# Mutational analysis of a minibinder against ParE

The target was the bacterial plasmid stabilization system protein ParE.

Target sequence: MAYNVRIMEKAEQDLSEIVTYFTDKLCNPKAAESLLEEFLEEKNNISDNPYMYPLSNDSVLQSEGYHRFLFKKNYIALYLIDDNEKEVYIMRIFYAKRDYANLI

Starting binder sequence: MSIVVLRRAISVIEQIIKIFDDIAAQGGKPPPFVKEFQEQLKDYIKMVIKTLEEYKKDPDSPKVQSSVQSQLEEINLDLMLLYARLLEKVQQ

This is the structural model for those sequences.
Amino acid sequence: MAYNVRIMEKAEQDLSEIVTYFTDKLCNPKAAESLLEEFLEEKNNISDNPYMYPLSNDSVLQSEGYHRFLFKKNYIALYLIDDNEKEVYIMRIFYAKRDYANLI
Amino acid sequence: MSIVVLRRAISVIEQIIKIFDDIAAQGGKPPPFVKEFQEQLKDYIKMVIKTLEEYKKDPDSPKVQSSVQSQLEEINLDLMLLYARLLEKVQQ
Repeated sequence: MAYNVRIMEKAEQDLSEIVTYFTDKLCNPKAAESLLEEFLEEKNNISDNPYMYPLSNDSVLQSEGYHRFLFKKNYIALYLIDDNEKEVYIMRIFYAKRDYANLI
Repeated sequence: MSIVVLRRAISVIEQIIKIFDDIAAQGGKPPPFVKEFQEQLKDYIKMVIKTLEEYKKDPDSPKVQSSVQSQLEEINLDLMLLYARLLEKVQQ
């Protein structure tokens, strides 16, 4: 049975800021479209199998149960799995070269 | 149901409408793609209204609140994609 994937408030804001950066600052809406399409595809993938991607490499995030996937080369989505409710919570989205442990 | 998710949907809808207004302000006949994007936006607005009507039927139900929130989250992704696609067309 597929998991219901929820995009939590901070993750939705993270994604909106990234999209707006591409569309408005870089004037590159094609890249924003591609980024959104890849995100949506990965969201569908983890709905089918939330355990397909590893725990975060960061020891604190790993100990708290955060999994991660990469999309559009350098963007990371961090998520938690609730097996009881069959839900996945996408908690944050950011550019991989930032210190994302401090963003949680 | 979080008001933040609804406010974001409205904000993106307003941004798309502003692009339509800017195109109309240039005068003349709008490009054919404008009508297609207007129709798609109309469909998403109907979906938002439908989710709000569902909420109003049983606003205290945690199950209804969760369902409405999830639907609005999905609509926001689609609206952001529509916005990016519209901007791409305008730049062409």

All structures and changes in binding were computational predictions, and none was checked by experiment.

## 1. S66K

The starting design served as the first template. Its S66, on helix 3, only grazed target R6 and was replaced with lysine. The mutation was predicted to improve binding, and this variant became the template. K66 formed a salt bridge with target E87, which probably outweighed the cost of lying near the positive charge of target R6.

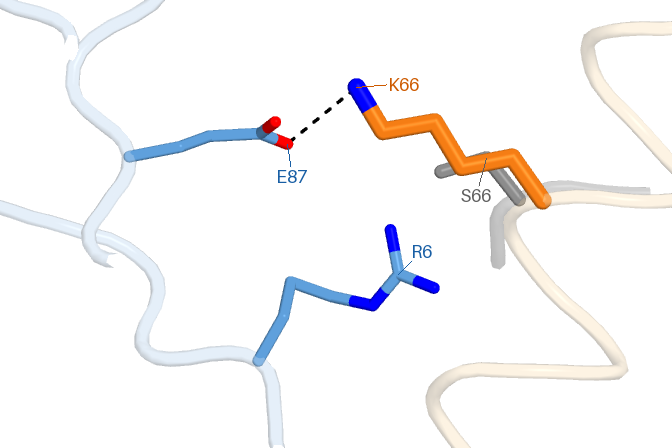
S66K beside target R6 and E87, with the old side chain in gray, the new one in orange and target residues in blue. Each close-up shows one of several predicted models, with close polar atoms joined by dashes; the description keeps to bonds found in a majority of the models.

## 2. R85K

Binder R85, on helix 3, rested against target E33 and formed salt bridges with E33 and E37. Exchanging it for lysine was computed to be unfavorable, so the template kept arginine. K85 still touched E33, but the salt bridges were gone. Positive charge alone was apparently insufficient without arginine's longer reach and broad guanidinium group.

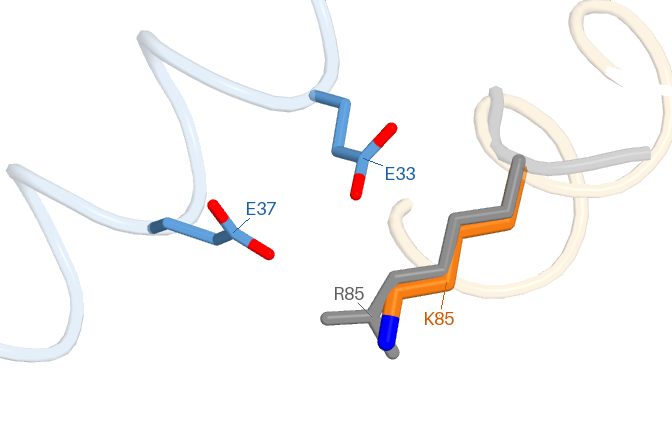
R85K with target E33 and E37.

## 3. Q69K

Lysine replaced Q69, a helix 3 residue in marginal contact with target R6. This was predicted to impair binding and was not retained. K69 lay close to the like charge of R6 and, unlike binder K66, found no acidic partner, suggesting uncompensated repulsion.

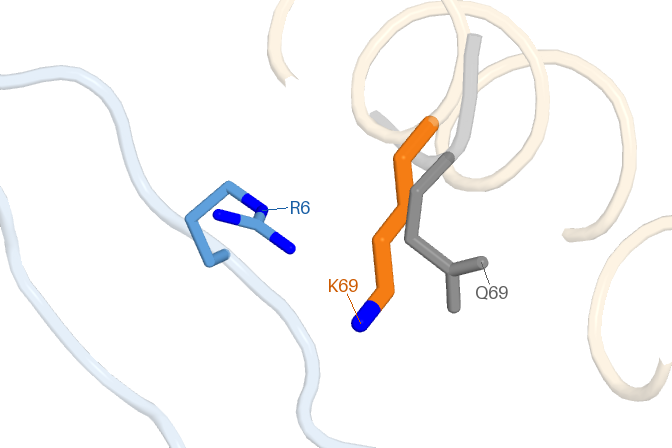
Q69K next to target R6.

## 4. R85Q

R85Q put a neutral amide in place of the arginine that paired with target E33 and E37. The computed effect was unfavorable, and the template stayed as it was. Q85 lay against E33 and hydrogen-bonded to it, while R8 on binder helix 1 gained contact with target Q13. These interactions seemingly could not make up for the lost salt bridges.

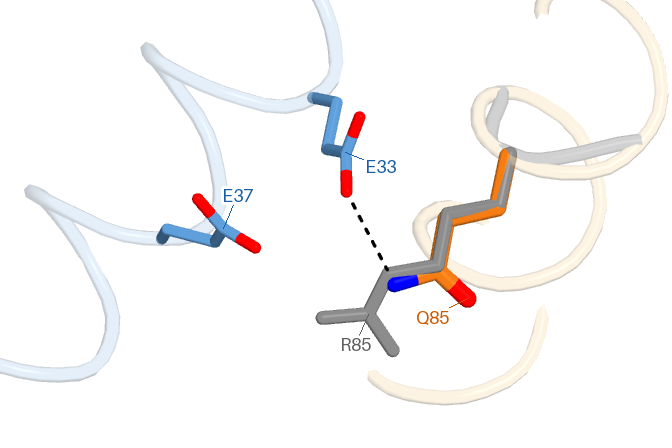
R85Q alongside target E33 and E37.

## 5. L81P

Binder L81, which lay against target E33 and L36, was mutated to proline. Binding was predicted to be severely impaired, and leucine was kept. The variant could not be placed reliably on the target, leaving its contacts unknown. Proline lacks a backbone amide hydrogen and may have distorted helix 3, in addition to removing leucine's nonpolar surface.

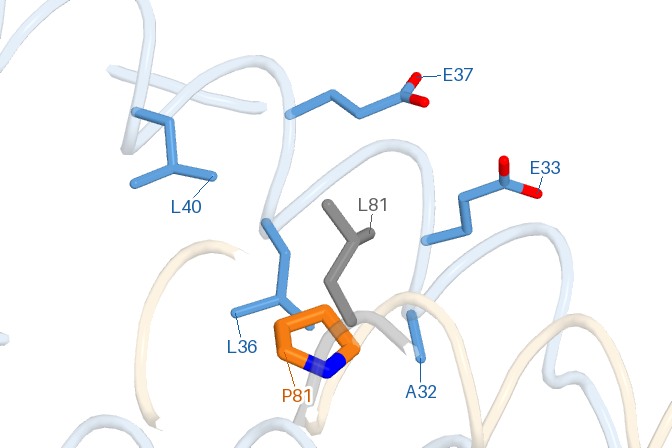
L81P overlaid on the template's pose, near target residues including E33, L36 and E37.

## 6. L77E

L77 on helix 3 nestled among target I7, F39, L40 and K43. Its replacement with glutamate was computed to be highly unfavorable and was discarded. No dependable binding mode emerged. A likely cause was the cost of stripping water from a carboxylate in a mostly hydrophobic site, even with K43 nearby.

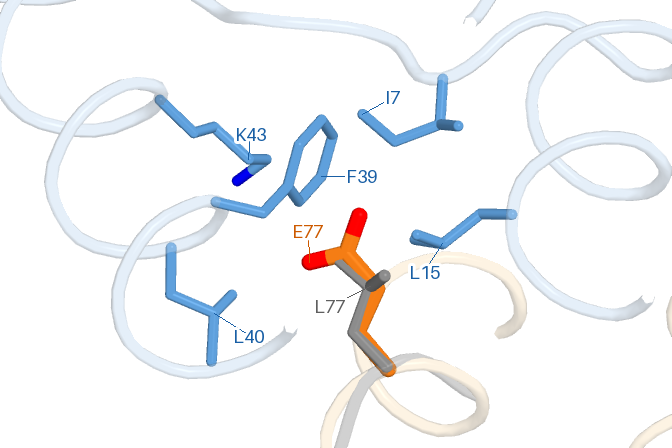
L77E superimposed on the template's pose, with target I7, L15, F39, L40 and K43.

## 7. L87V

Toward the end of helix 3, binder L87 contacted target T23 and P29. Shortening it to valine was predicted to impair binding, leaving the template unchanged. V87 touched P29 but no longer reached T23, although binder Y83 gained a hydrogen bond to target D24. The reduced packing, perhaps together with valine's lower helix propensity, could account for the result.

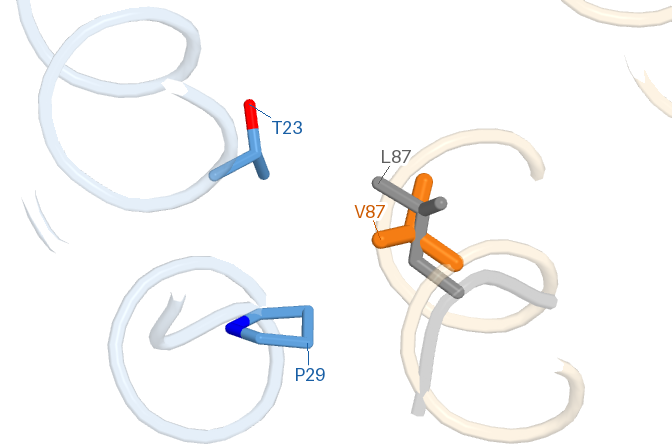
L87V with target T23 and P29.

## 8. L81M

Methionine was substituted for binder L81, the leucine touching target E33 and L36. The variant was computed to be unfavorable and was set aside. M81 kept those contacts and also reached target E37, and binder Y83 gained a hydrogen bond to target D24. The contacts therefore did not explain the outcome, though ordering a more flexible side chain may have carried a cost.

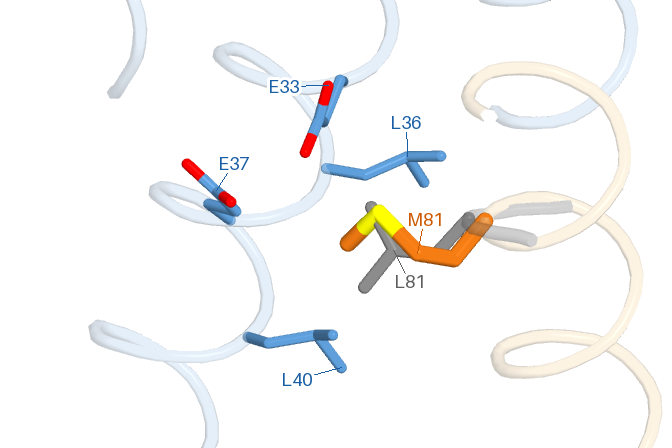
L81M among target E33, L36, E37 and L40.

## 9. L81F

L81F introduced an aromatic ring where the binder's leucine met target E33 and L36. It was predicted to impair binding greatly, and L81 remained. The modelled complex was too uncertain for contacts to be assigned. Taken with the methionine variant, this suggested that the site depended on leucine's shape as well as its hydrophobicity, with the rigid ring possibly too bulky.

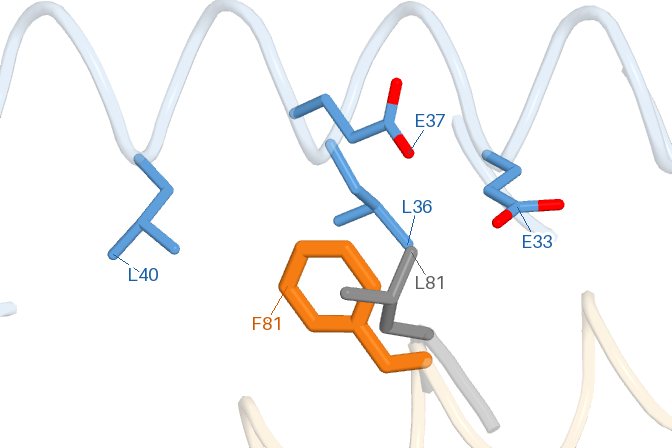
L81F with target E33, L36, E37 and L40.

## 10. A84E

Binder A84, on helix 3, sat against target A32 and E33 and was changed to glutamate. The computed effect was strongly unfavorable, so alanine was retained. No trustworthy arrangement of the complex was obtained. Glutamate plausibly crowded a close approach between the helices while bringing negative charge toward E33.

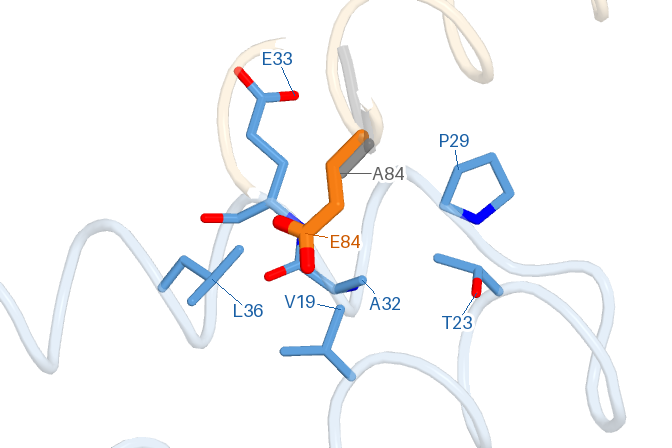
A84E laid onto the template's pose, near target residues including A32, E33 and L36.

## 11. R85N

The arginine bridging target E33 and E37, binder R85, was replaced with asparagine. This mutation was predicted to impair binding severely and was not adopted. The binder's position on the target was left unresolved. Asparagine is short, neutral and poorly suited to helices, which may explain why it fared worse than lysine or glutamine.

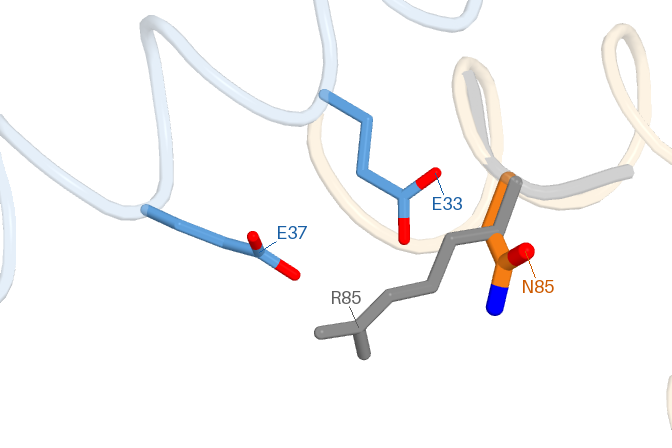
R85N near target E33 and E37.

## 12. R85M

R85M offered target E33 and E37 a long nonpolar side chain in place of their arginine partner. It was computed to be very unfavorable, and the template again kept R85. There was no reliable model of the new contacts. Methionine provides neither positive charge nor a side-chain hydrogen bond donor, so the variants at this position together implied a need for both reach and polar complementarity.

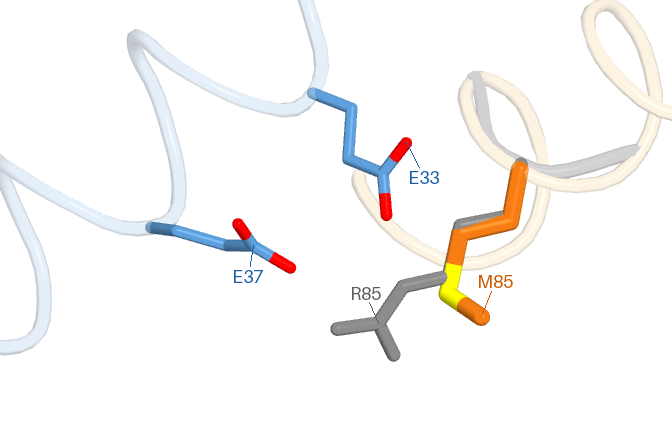
R85M overlaid on the template's pose, with target E33 and E37.

## 13. E74N

Binder E74, on helix 3, formed a salt bridge with target K43 and was mutated to asparagine. The change was predicted to improve binding substantially, and the variant, carrying S66K and E74N, became the template. N74 engaged K43 through a hydrogen bond instead. That exchange alone did not explain so large a gain, but removing a negative charge may have suited a target surface rich in acidic residues.

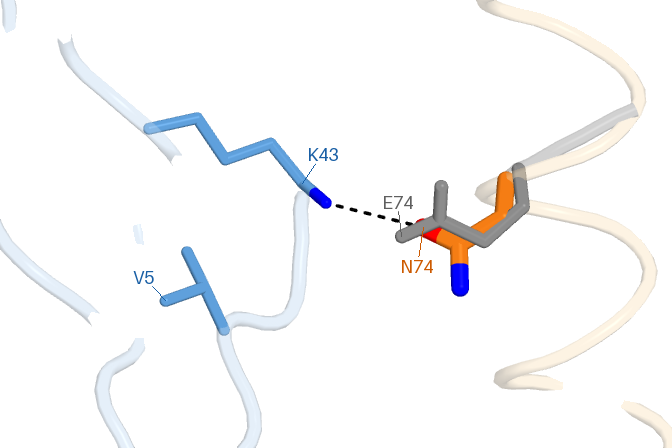
E74N with target V5 and K43.

## 14. Y83R

In the template, Y83 on helix 3 leaned against target T23. Substituting arginine was computed to be favorable, and Y83R joined S66K and E74N in the template. R83 hydrogen-bonded to T23 and formed a salt bridge with target D24. A long, positively charged donor probably matched this hydroxyl and carboxylate better than tyrosine had.

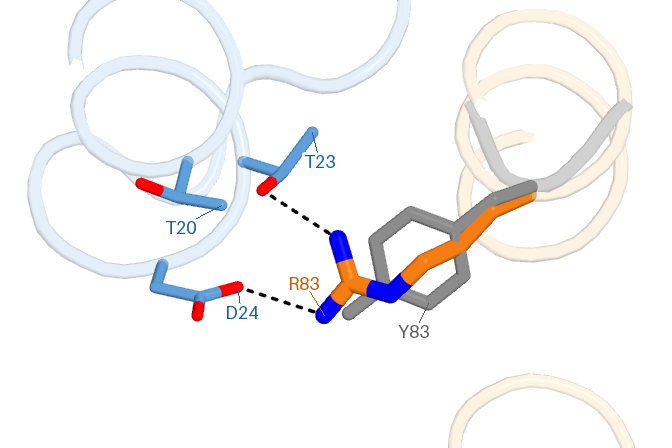
Y83R beside target T20, T23 and D24.

## 15. E88D

Binder E88, late in helix 3, contacted target P29 and K30, formed a salt bridge with K30 and lay near the like charge of target E33. Shortening it to aspartate was predicted to leave binding essentially unchanged, and the template kept glutamate. D88 still touched P29 and K30 and remained near E33, but lost the salt bridge. Elsewhere, binder R8 gained a hydrogen bond to target S16. The salt bridge may have contributed little, or its loss may have been offset.

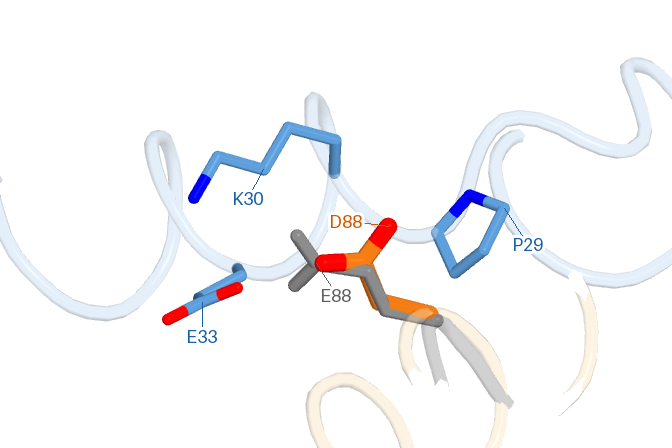
E88D with target P29, K30 and E33.

## 16. Q69Y

Tyrosine replaced binder Q69, which only brushed target R6. The result was computed to be unfavorable, and the mutation was not carried forward. Y69 hydrogen-bonded to the backbone of target I7. However, binder E73 lost its own bond to that backbone and its salt bridge with R6, and binder S70 lost its hydrogen bond to target N4. The ring appeared to disrupt a polar network worth more than the bond it added.

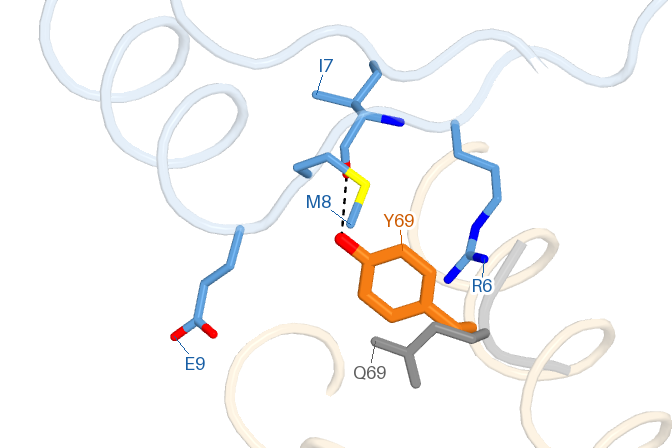
Q69Y alongside target R6, I7, M8 and E9.

## Final design and target preferences

The best design was variant 14, combining S66K, E74N and Y83R. Together these mutations were predicted to improve binding greatly over the starting design, and the interface was modelled with confidence.

Final binder sequence: MSIVVLRRAISVIEQIIKIFDDIAAQGGKPPPFVKEFQEQLKDYIKMVIKTLEEYKKDPDSPKVQKSVQSQLENINLDLMLLRARLLEKVQQ

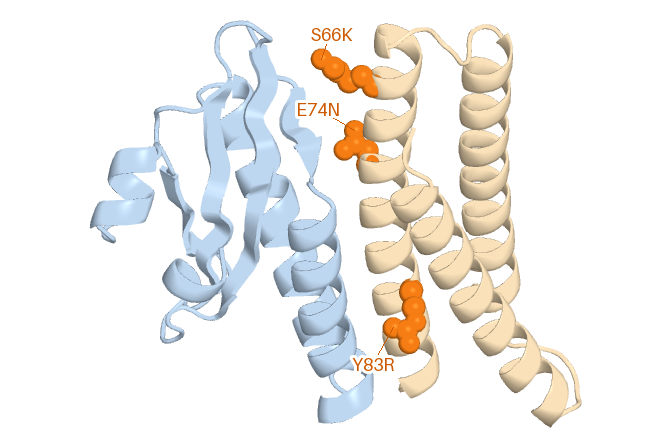
The final complex, with ParE in pale blue, the binder in pale orange and the side chains introduced by S66K, E74N and Y83R as orange spheres.

The predictions favored an interface carried mainly by binder helix 3, with a closely fitted nonpolar center. Leucine suited position 77, against target I7, F39 and L40, and position 81, against target E33 and L36. A small alanine suited position 84, and leucine at 87 spanned target T23 and P29. Binder M80 also contacted target L15 and L36, while V4 and R8 on helix 1 met target E9 and E12, respectively, but these positions were not varied.

Around this center, the predictions favored long basic side chains with acidic partners in reach: lysine at 66 for target E85 and E87, arginine at 83 for target D24, and specifically arginine at 85 for target E33 and E37. Neutral asparagine was much preferred to glutamate at 74, opposite target K43, whereas position 88 accepted either acidic residue.

The changes computed to be most harmful were glutamate at binder position 77 or 84, proline or phenylalanine at 81, and asparagine or methionine at 85. The predictions also argued against methionine at 81, lysine or glutamine at 85, valine at 87, and lysine or tyrosine at 69, where the lightly engaged glutamine was preferred.